Mutational analysis of a minibinder against a DUF1508 protein

The target is a DUF1508 domain-containing protein from Neisseriaceae, possibly a single domain of it.

Target sequence: MSGKFEISASSNGKFLFNLKARNGQVILTSQLFDSLHHAVEAAQALQQDNKLADRIHRKVSTAGEPYFSIHGDGDKVIARSQMYSSNTAMEKGIDSVLEHAPQALLVDTTAE

Starting binder: QRVDEMTAAEYLRYLRERGGLSLAEILRRFRAWLRKNLGMTDDMLDMPEGMSIEDQIEQNLIWARQAERNR

Folding the sequences together gives this model.
């Protein structure tokens, strides 16, 4: 069973994706996109990027909780992780992104 | 439920329903709450130029929900 890029609609008519691990845990949540096509294109770009690890930026919340973001062209934040309890947990989350993104299935949940 | 025990979605609803606040005021108060209660940084909350206030609120909420996972 592979991970998933789940595409969904936001409450104000925009689109986003979540990268879910095989166990269903959400490991990335994207920025909002103006169209379904842009959300799909962004997920595919992460999936196809053979240097995805170089786009990962490690950060710390004001409460000291580590997290990471994925940056695209122009250093724009494309997606962010959850906050983790430790740097070790965050590094496992990063490994999970790199493991799941290349083969994750794109699932469009906007078609109801 | 006490304000400091609310989820981000519940607090945003509280702000919208109390009345008397502009969207800009709602966003300002929502961001203050997110910084205080979820530790969210300006890097997490600031949005690209040209995004409407309503879209900024929605983006902040989406990432706040991500920050709330596993808490």
């Amino acid at each position: 069973m592979s991970g998933k890029f789940e595409i969904s609609a936001s409450s104000n008519g925009k689109f986003l994706f979540n990268l879910k691990a095989r166990n269903g845990q959400v490991i990335l949540t994207s920025q909002l996109f103006d169209s379904l096509h842009h959300a799909v294109e962004a997920a595919q770009a992460l999936q196809q990027d053979n240097k995805l690890a170089d786009r990962i930026h490690r950060k710390v919340s004001t409460a000291g909780e580590p997290y990471f973001s994925i940056h695209g062209d122009g250093d724009k934040v494309i997606a962010r992780s959850q906050m983790y309890s430790s740097n070790t947990a965050m590094e496992k989350g990063i490994d999970s992104v790199l493991e799941h993104a290349p083969q994750a299935l794109l699932v469009d949940t906007t078609a109801e | 439920q006490r304000v400091d025990e609310m989820t981000a979605a519940e607090y945003l609803r509280y702000l919208r329903e109390r009345g008397g606040l502009s969207l800009a005021e709602i966003l300002r108060r929502f961001r203050a709450w997110l910084r205080k209660n979820l530790g969210m940084t300006d890097d997490m909350l600031d949005m690209p130029e040209g995004m409407s206030i309503e879209d900024q609120i929605e983006q902040n909420l989406i990432w706040a929900r991500q920050a709330e996972r596993n808490r």

All structures and binding changes reported here are computational predictions, not measurements.

(1) When L38Q+D55K+E58D is applied to the starting binder, contact with the target should weaken. No reliable pose emerges, leaving only the old contacts as a guide. On binder helix 3, Asp55 forms a salt bridge with target Lys14, which lysine would probably repel, while Glu58 hydrogen-bonds to target Ser11, perhaps beyond aspartate's reach. Binder Leu38 is peripheral.

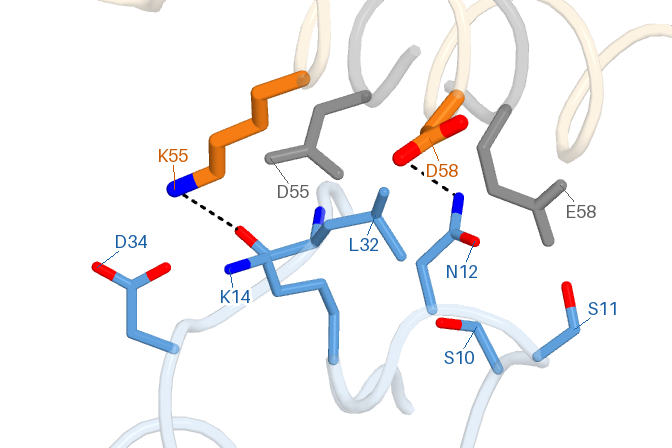
E58D and D55K near target Ser11, Asn12 and Lys14, with old side chains gray, new ones orange and target residues blue. The close-ups each come from a single predicted structure, whose polar contacts are dashed; the text follows the consensus of the predictions, so the two can differ.

(2) The predicted outcome of G39Q+Q59H+Q66T is a loss of binding. The binder's loop residue Gly39 originally pairs backbones with target Thr62, and its Gln59 and Gln66 hydrogen-bond to the target's Leu32 backbone and Thr29, respectively. The mutant cannot be placed confidently, so the cause is unresolved.

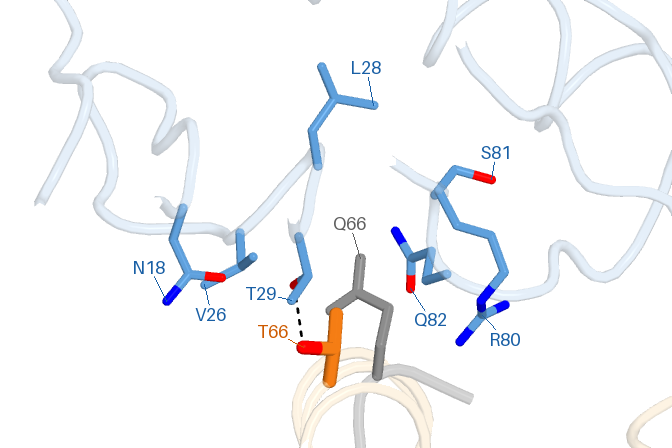
Q66T beside target Thr29, Ser81 and Gln82.

(3) Engineered into the starting binder, E58P+N70T is expected to loosen binding. Although the pose is uncertain, proline cannot reproduce Glu58's side-chain hydrogen bonding to target Ser11 and may distort helix 3. Threonine may also miss the bond from binder Asn70 to target Gln82.

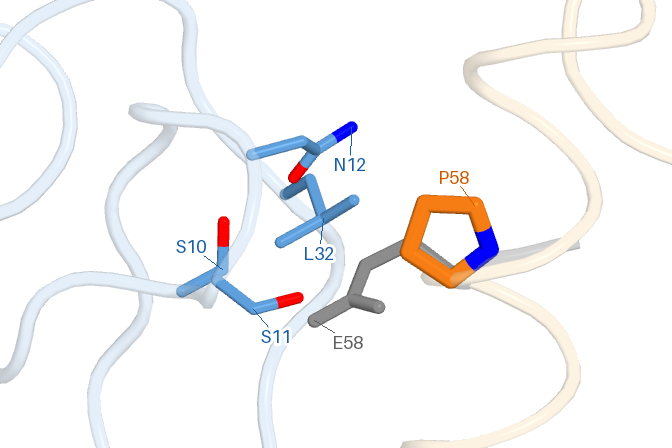
E58P, laid onto the earlier pose, near target Ser10, Ser11, Asn12 and Leu32.

(4) Introduced into this binder, M40I+D55P+W63T is a large setback for predicted binding, and no dependable pose results. Binder Trp63 ordinarily lies against target Thr29, Ser30, Gln31, Val77 and Arg80, a surface too broad for threonine to cover. Pro55 also removes the charge facing target Lys14, whereas binder Met40 has little contact to lose.

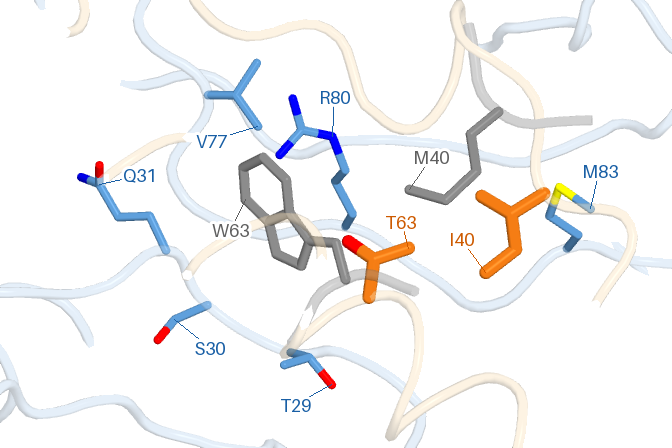
W63T and M40I with target Thr29, Gln31, Val77, Arg80 and Met83.

(5) Modelled engagement of the target by the E54N+Q66W+R69W mutant wanes. Binder Gln66 and Arg69 both hydrogen-bond to target Thr29 beforehand, while Glu54 only grazes target Asn12. Two tryptophans may crowd the end of helix 3, but the pose is too doubtful to confirm this.

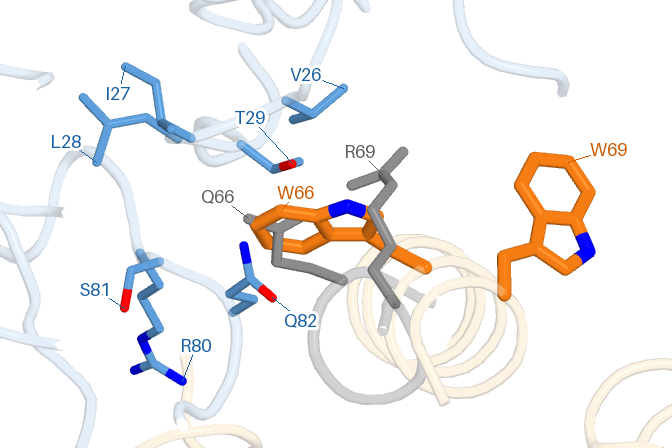
Q66W and R69W near target Val26, Thr29 and Gln82.

(6) When L38V+G39S is applied, contact with the target should strengthen. Binder Ser39 keeps glycine's backbone hydrogen bonds to target Thr62 and adds packing against Thr62 and Ala63. Binder Val38 has no persistent contact, and Trp63 stops packing against target Thr29. The small serine plausibly fills space beside the target loop, although the two mutations are not separated. This becomes the best design so far.

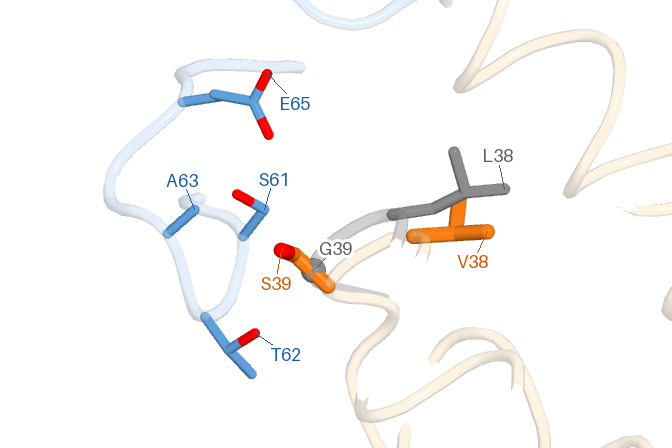
G39S and L38V beside target Ser61, Thr62, Ala63 and Glu65.

(7) The computed outcome of adding D43E+E54S+Q66L is a gain in binding. The binder's longer Glu43 retains salt bridges with target Lys59 and Arg80, and now packs on Lys59 and hydrogen-bonds to Tyr67. Binder Ser54 hydrogen-bonds to target Asn12, and nearby Glu58 gains bonds to target Ser10 and Asn12. Binder Leu66 gives up a hydrogen bond but rests against target Arg80, Ser81 and Gln82, suggesting that nonpolar packing suffices there. Any of the three could contribute, and all are carried forward.

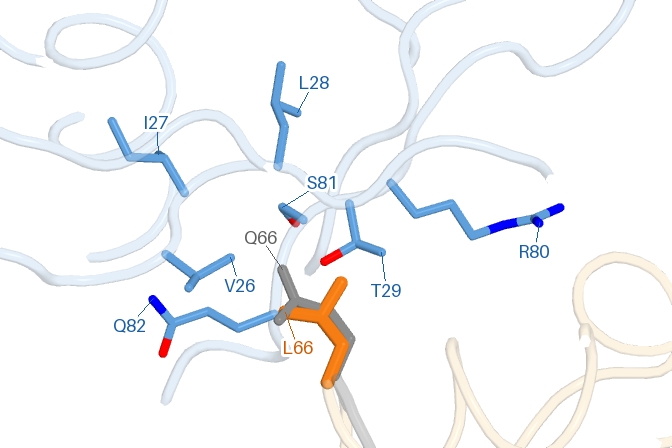
Q66L with target Thr29, Arg80, Ser81 and Gln82.

(8) Engineered into the best design so far, E5Q+S39G+I62V is predicted to loosen binding greatly. Binder Gly39 keeps its backbone bonds but loses packing on target Ala63, and Val62 touches target Leu16 where isoleucine touched Leu32. The hydrogen bonds from binder Ser54 to target Asn12 and from Glu58 to target Ser10 also disappear. Since binder position 5 makes no steady contact, the two shortened side chains are the likelier causes.

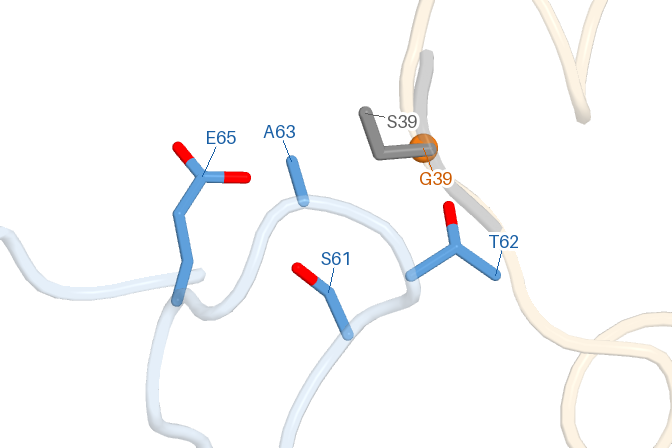
S39G beside target Thr62 and Ala63.

(9) Introduced into the best design so far, V3P+W33H is a roughly neutral change for predicted binding. Neither binder position, near the N terminus and in helix 2, holds a lasting target contact before or after. The hydrogen bonds from binder Thr41 and Glu43 to target Tyr67 vanish, suggesting that they are dispensable. The mutations are not retained.

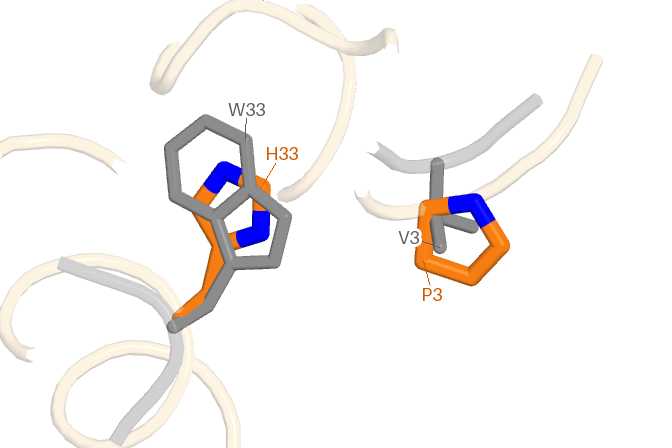
V3P and W33H, with no target residue close enough to draw.

(10) Modelled engagement of the target by the Y11F+Q56E+N60H mutant intensifies. None of these binder residues, in helices 1 and 3, contacts the target steadily in either form. Elsewhere, a hydrogen bond with target Arg80 passes from the backbone of binder Glu43 to that of Met44, and the bonds to target Tyr67 lapse. The contacts do not explain the gain. This mutant becomes the best design so far.

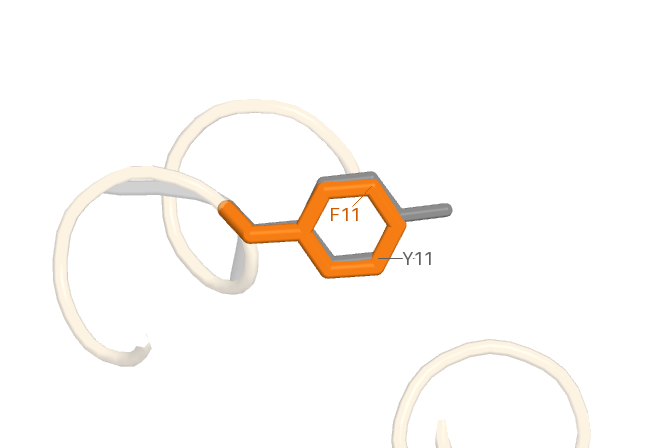
Y11F, with no target residue close enough to draw.

(11) When M40Q+R69F+R71S is applied, contact with the target should weaken sharply. Binder Arg69 previously packs on target Val26, while Met40 and Arg71 merely brush target Thr62 and Glu65. Removing two positive charges or altering the loop at position 40 might matter, but without a credible pose the loss remains unexplained.

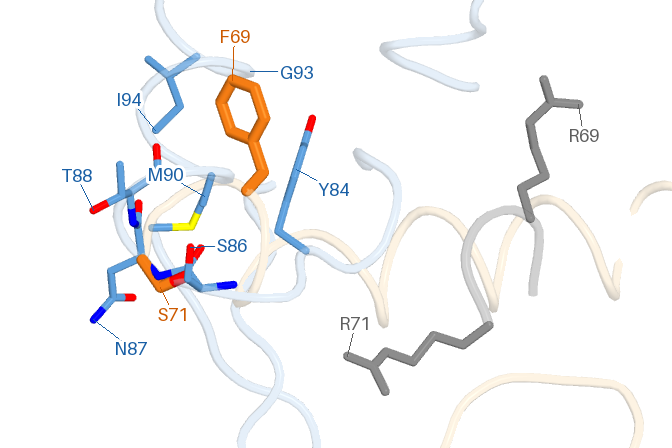
R69F and R71S, laid onto the earlier pose, near target Tyr84, Ser86 and Met90.

(12) The predicted outcome of R35K+L45F+D55P is a large loss of binding, with no trustworthy pose. Binder Arg35 and Leu45 are marginal contacts, but Asp55 hydrogen-bonds to target Asn12 and pairs with Lys14. Proline can do neither and suits a helix poorly. Every replacement of Asp55 so far accompanies a loss, though always alongside other mutations.

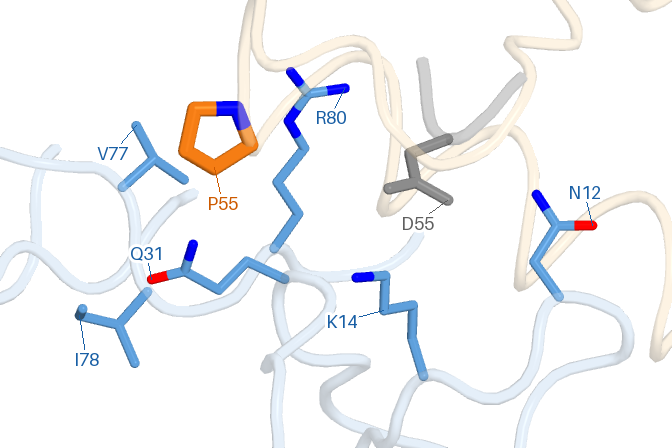
D55P, laid onto the earlier pose, near target Asn12 and Lys14.

(13) Engineered into the best design so far, M44E+E58D+N70R is computed to loosen binding severely. Binder Glu44 forms salt bridges with target Lys59 and Arg80 but abandons methionine's packing on Met83. Binder Arg70 exchanges a hydrogen bond with target Gln82 for a salt bridge with Glu65. The shorter Asp58 only skims target Ser10, Ser11 and Asn12, where glutamate bonds to all three. Binder Ser39 also loses its bonds to target Thr62, and Glu43 approaches the like-charged target Asp75. The new charge pairs apparently cannot offset these changes.

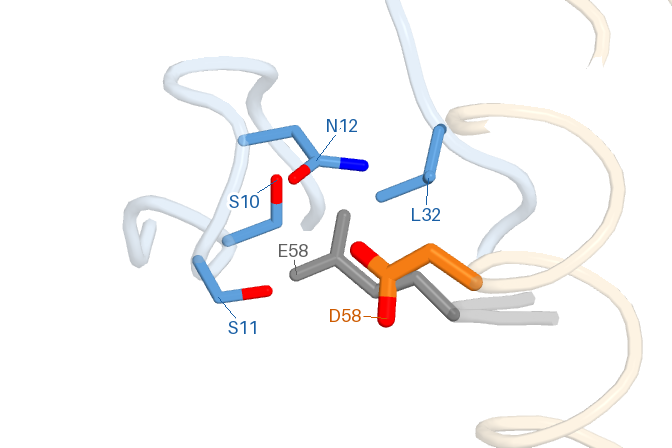
E58D facing target Ser10, Ser11, Asn12 and Leu32.

(14) Introduced into the best design so far, S39P+I62V+A67I is a major setback for predicted binding. Binder Pro39, lacking an amide hydrogen, loses the backbone pairing with target Thr62, although another bond to that residue survives. Binder Val62 scarcely reaches target Leu16 and Leu32, both of which isoleucine packs against. Binder Ile67 meets target Met83 as alanine does, but Met44 loses that contact. Both the loop and helix 3 therefore seem less well seated.

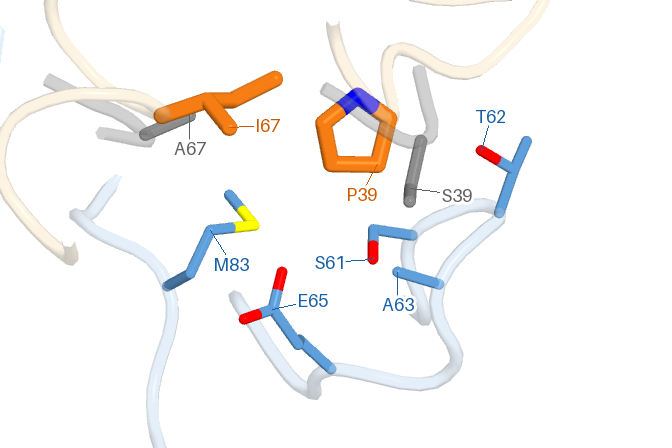
S39P and A67I near target Thr62, Ala63 and Met83.

(15) Modelled engagement of the target by the R29L+S39P+S54E mutant wanes steeply. Binder Pro39 again forfeits backbone pairing with target Thr62. Binder Glu54 keeps a backbone bond to target Asn12 but lacks serine's side-chain bond, and Glu58 loses its bond to target Ser10. Binder position 29 has no stable contact either way, so the lost hydrogen bonds are the more plausible explanation.

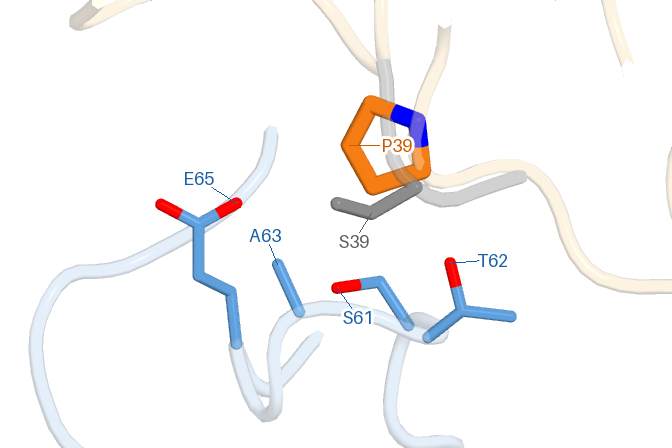
S39P beside target Ser61, Thr62 and Ala63.

(16) When E43S+I62V is applied, contact with the target should weaken. Binder Ser43 cannot maintain the salt bridge with target Lys59, and Val62 keeps target Leu16 but loses Leu32. As in mutant 8, the bonds from binder Ser54 to target Asn12 and from Glu58 to target Ser10 disappear. This recurrence suggests that Ile62 helps position helix 3, although I62V is never tested alone.

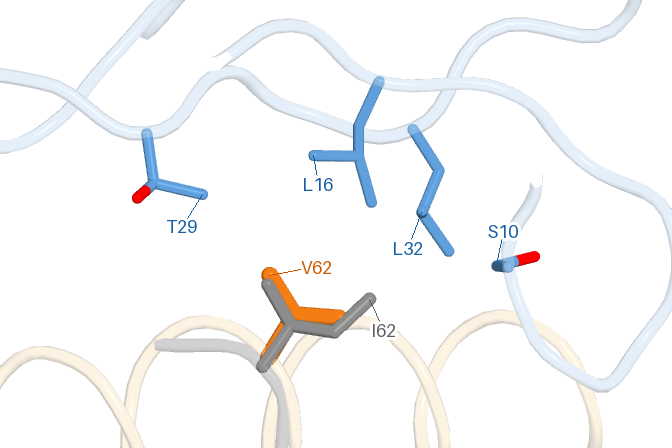
I62V with target Leu16 and Leu32.

The best design overall is mutant 10, which carries Y11F+L38V+G39S+D43E+E54S+Q56E+N60H+Q66L. It is predicted to bind far better than the starting binder, and its interface is modelled with confidence.

Final binder: QRVDEMTAAEFLRYLRERGGLSLAEILRRFRAWLRKNVSMTDEMLDMPEGMSISDEIEQHLIWARLAERNR

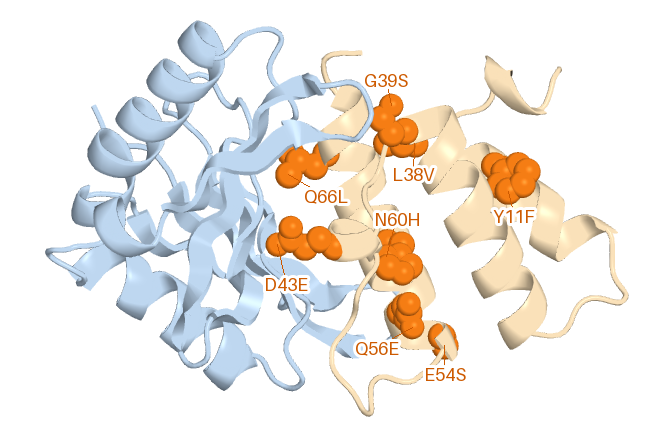
The final complex, with the target pale blue, the binder pale orange and side chains that differ from the start as orange spheres.

The predictions favor a binder that holds this target through helix 3 and the preceding loop, though the evidence comes entirely from combined mutations. In the loop, they favor serine at position 39, with its backbone free to pair with target Thr62, glutamate at 43 facing target Lys59, and methionine at 44 against target Tyr67, Arg80 and Met83.

Early in helix 3, the favored residues are polar: Ser54 for target Asn12, Asp55 for target Lys14, and a full-length Glu58 for target Ser10, Ser11 and Asn12. Further along, packing dominates, with Gln59 against target Gln31 and Leu32, Ile62 against Leu16 and Leu32, the broad Trp63 ring across Thr29 to Gln31, Val77 and Arg80, and Leu66 against Thr29, Ser81 and Gln82. Binder Ala67, Arg69 and Asn70 complete the interface at target Met83, Val26 and Gln82, respectively.

The predictions disfavor mutants with proline at binder positions 39, 55 or 58, shorter side chains at 58, 62 or 63, aromatic residues at 69, or no negative charge at 43 or 55. They also disfavor gaining salt bridges at the expense of existing packing and hydrogen bonds.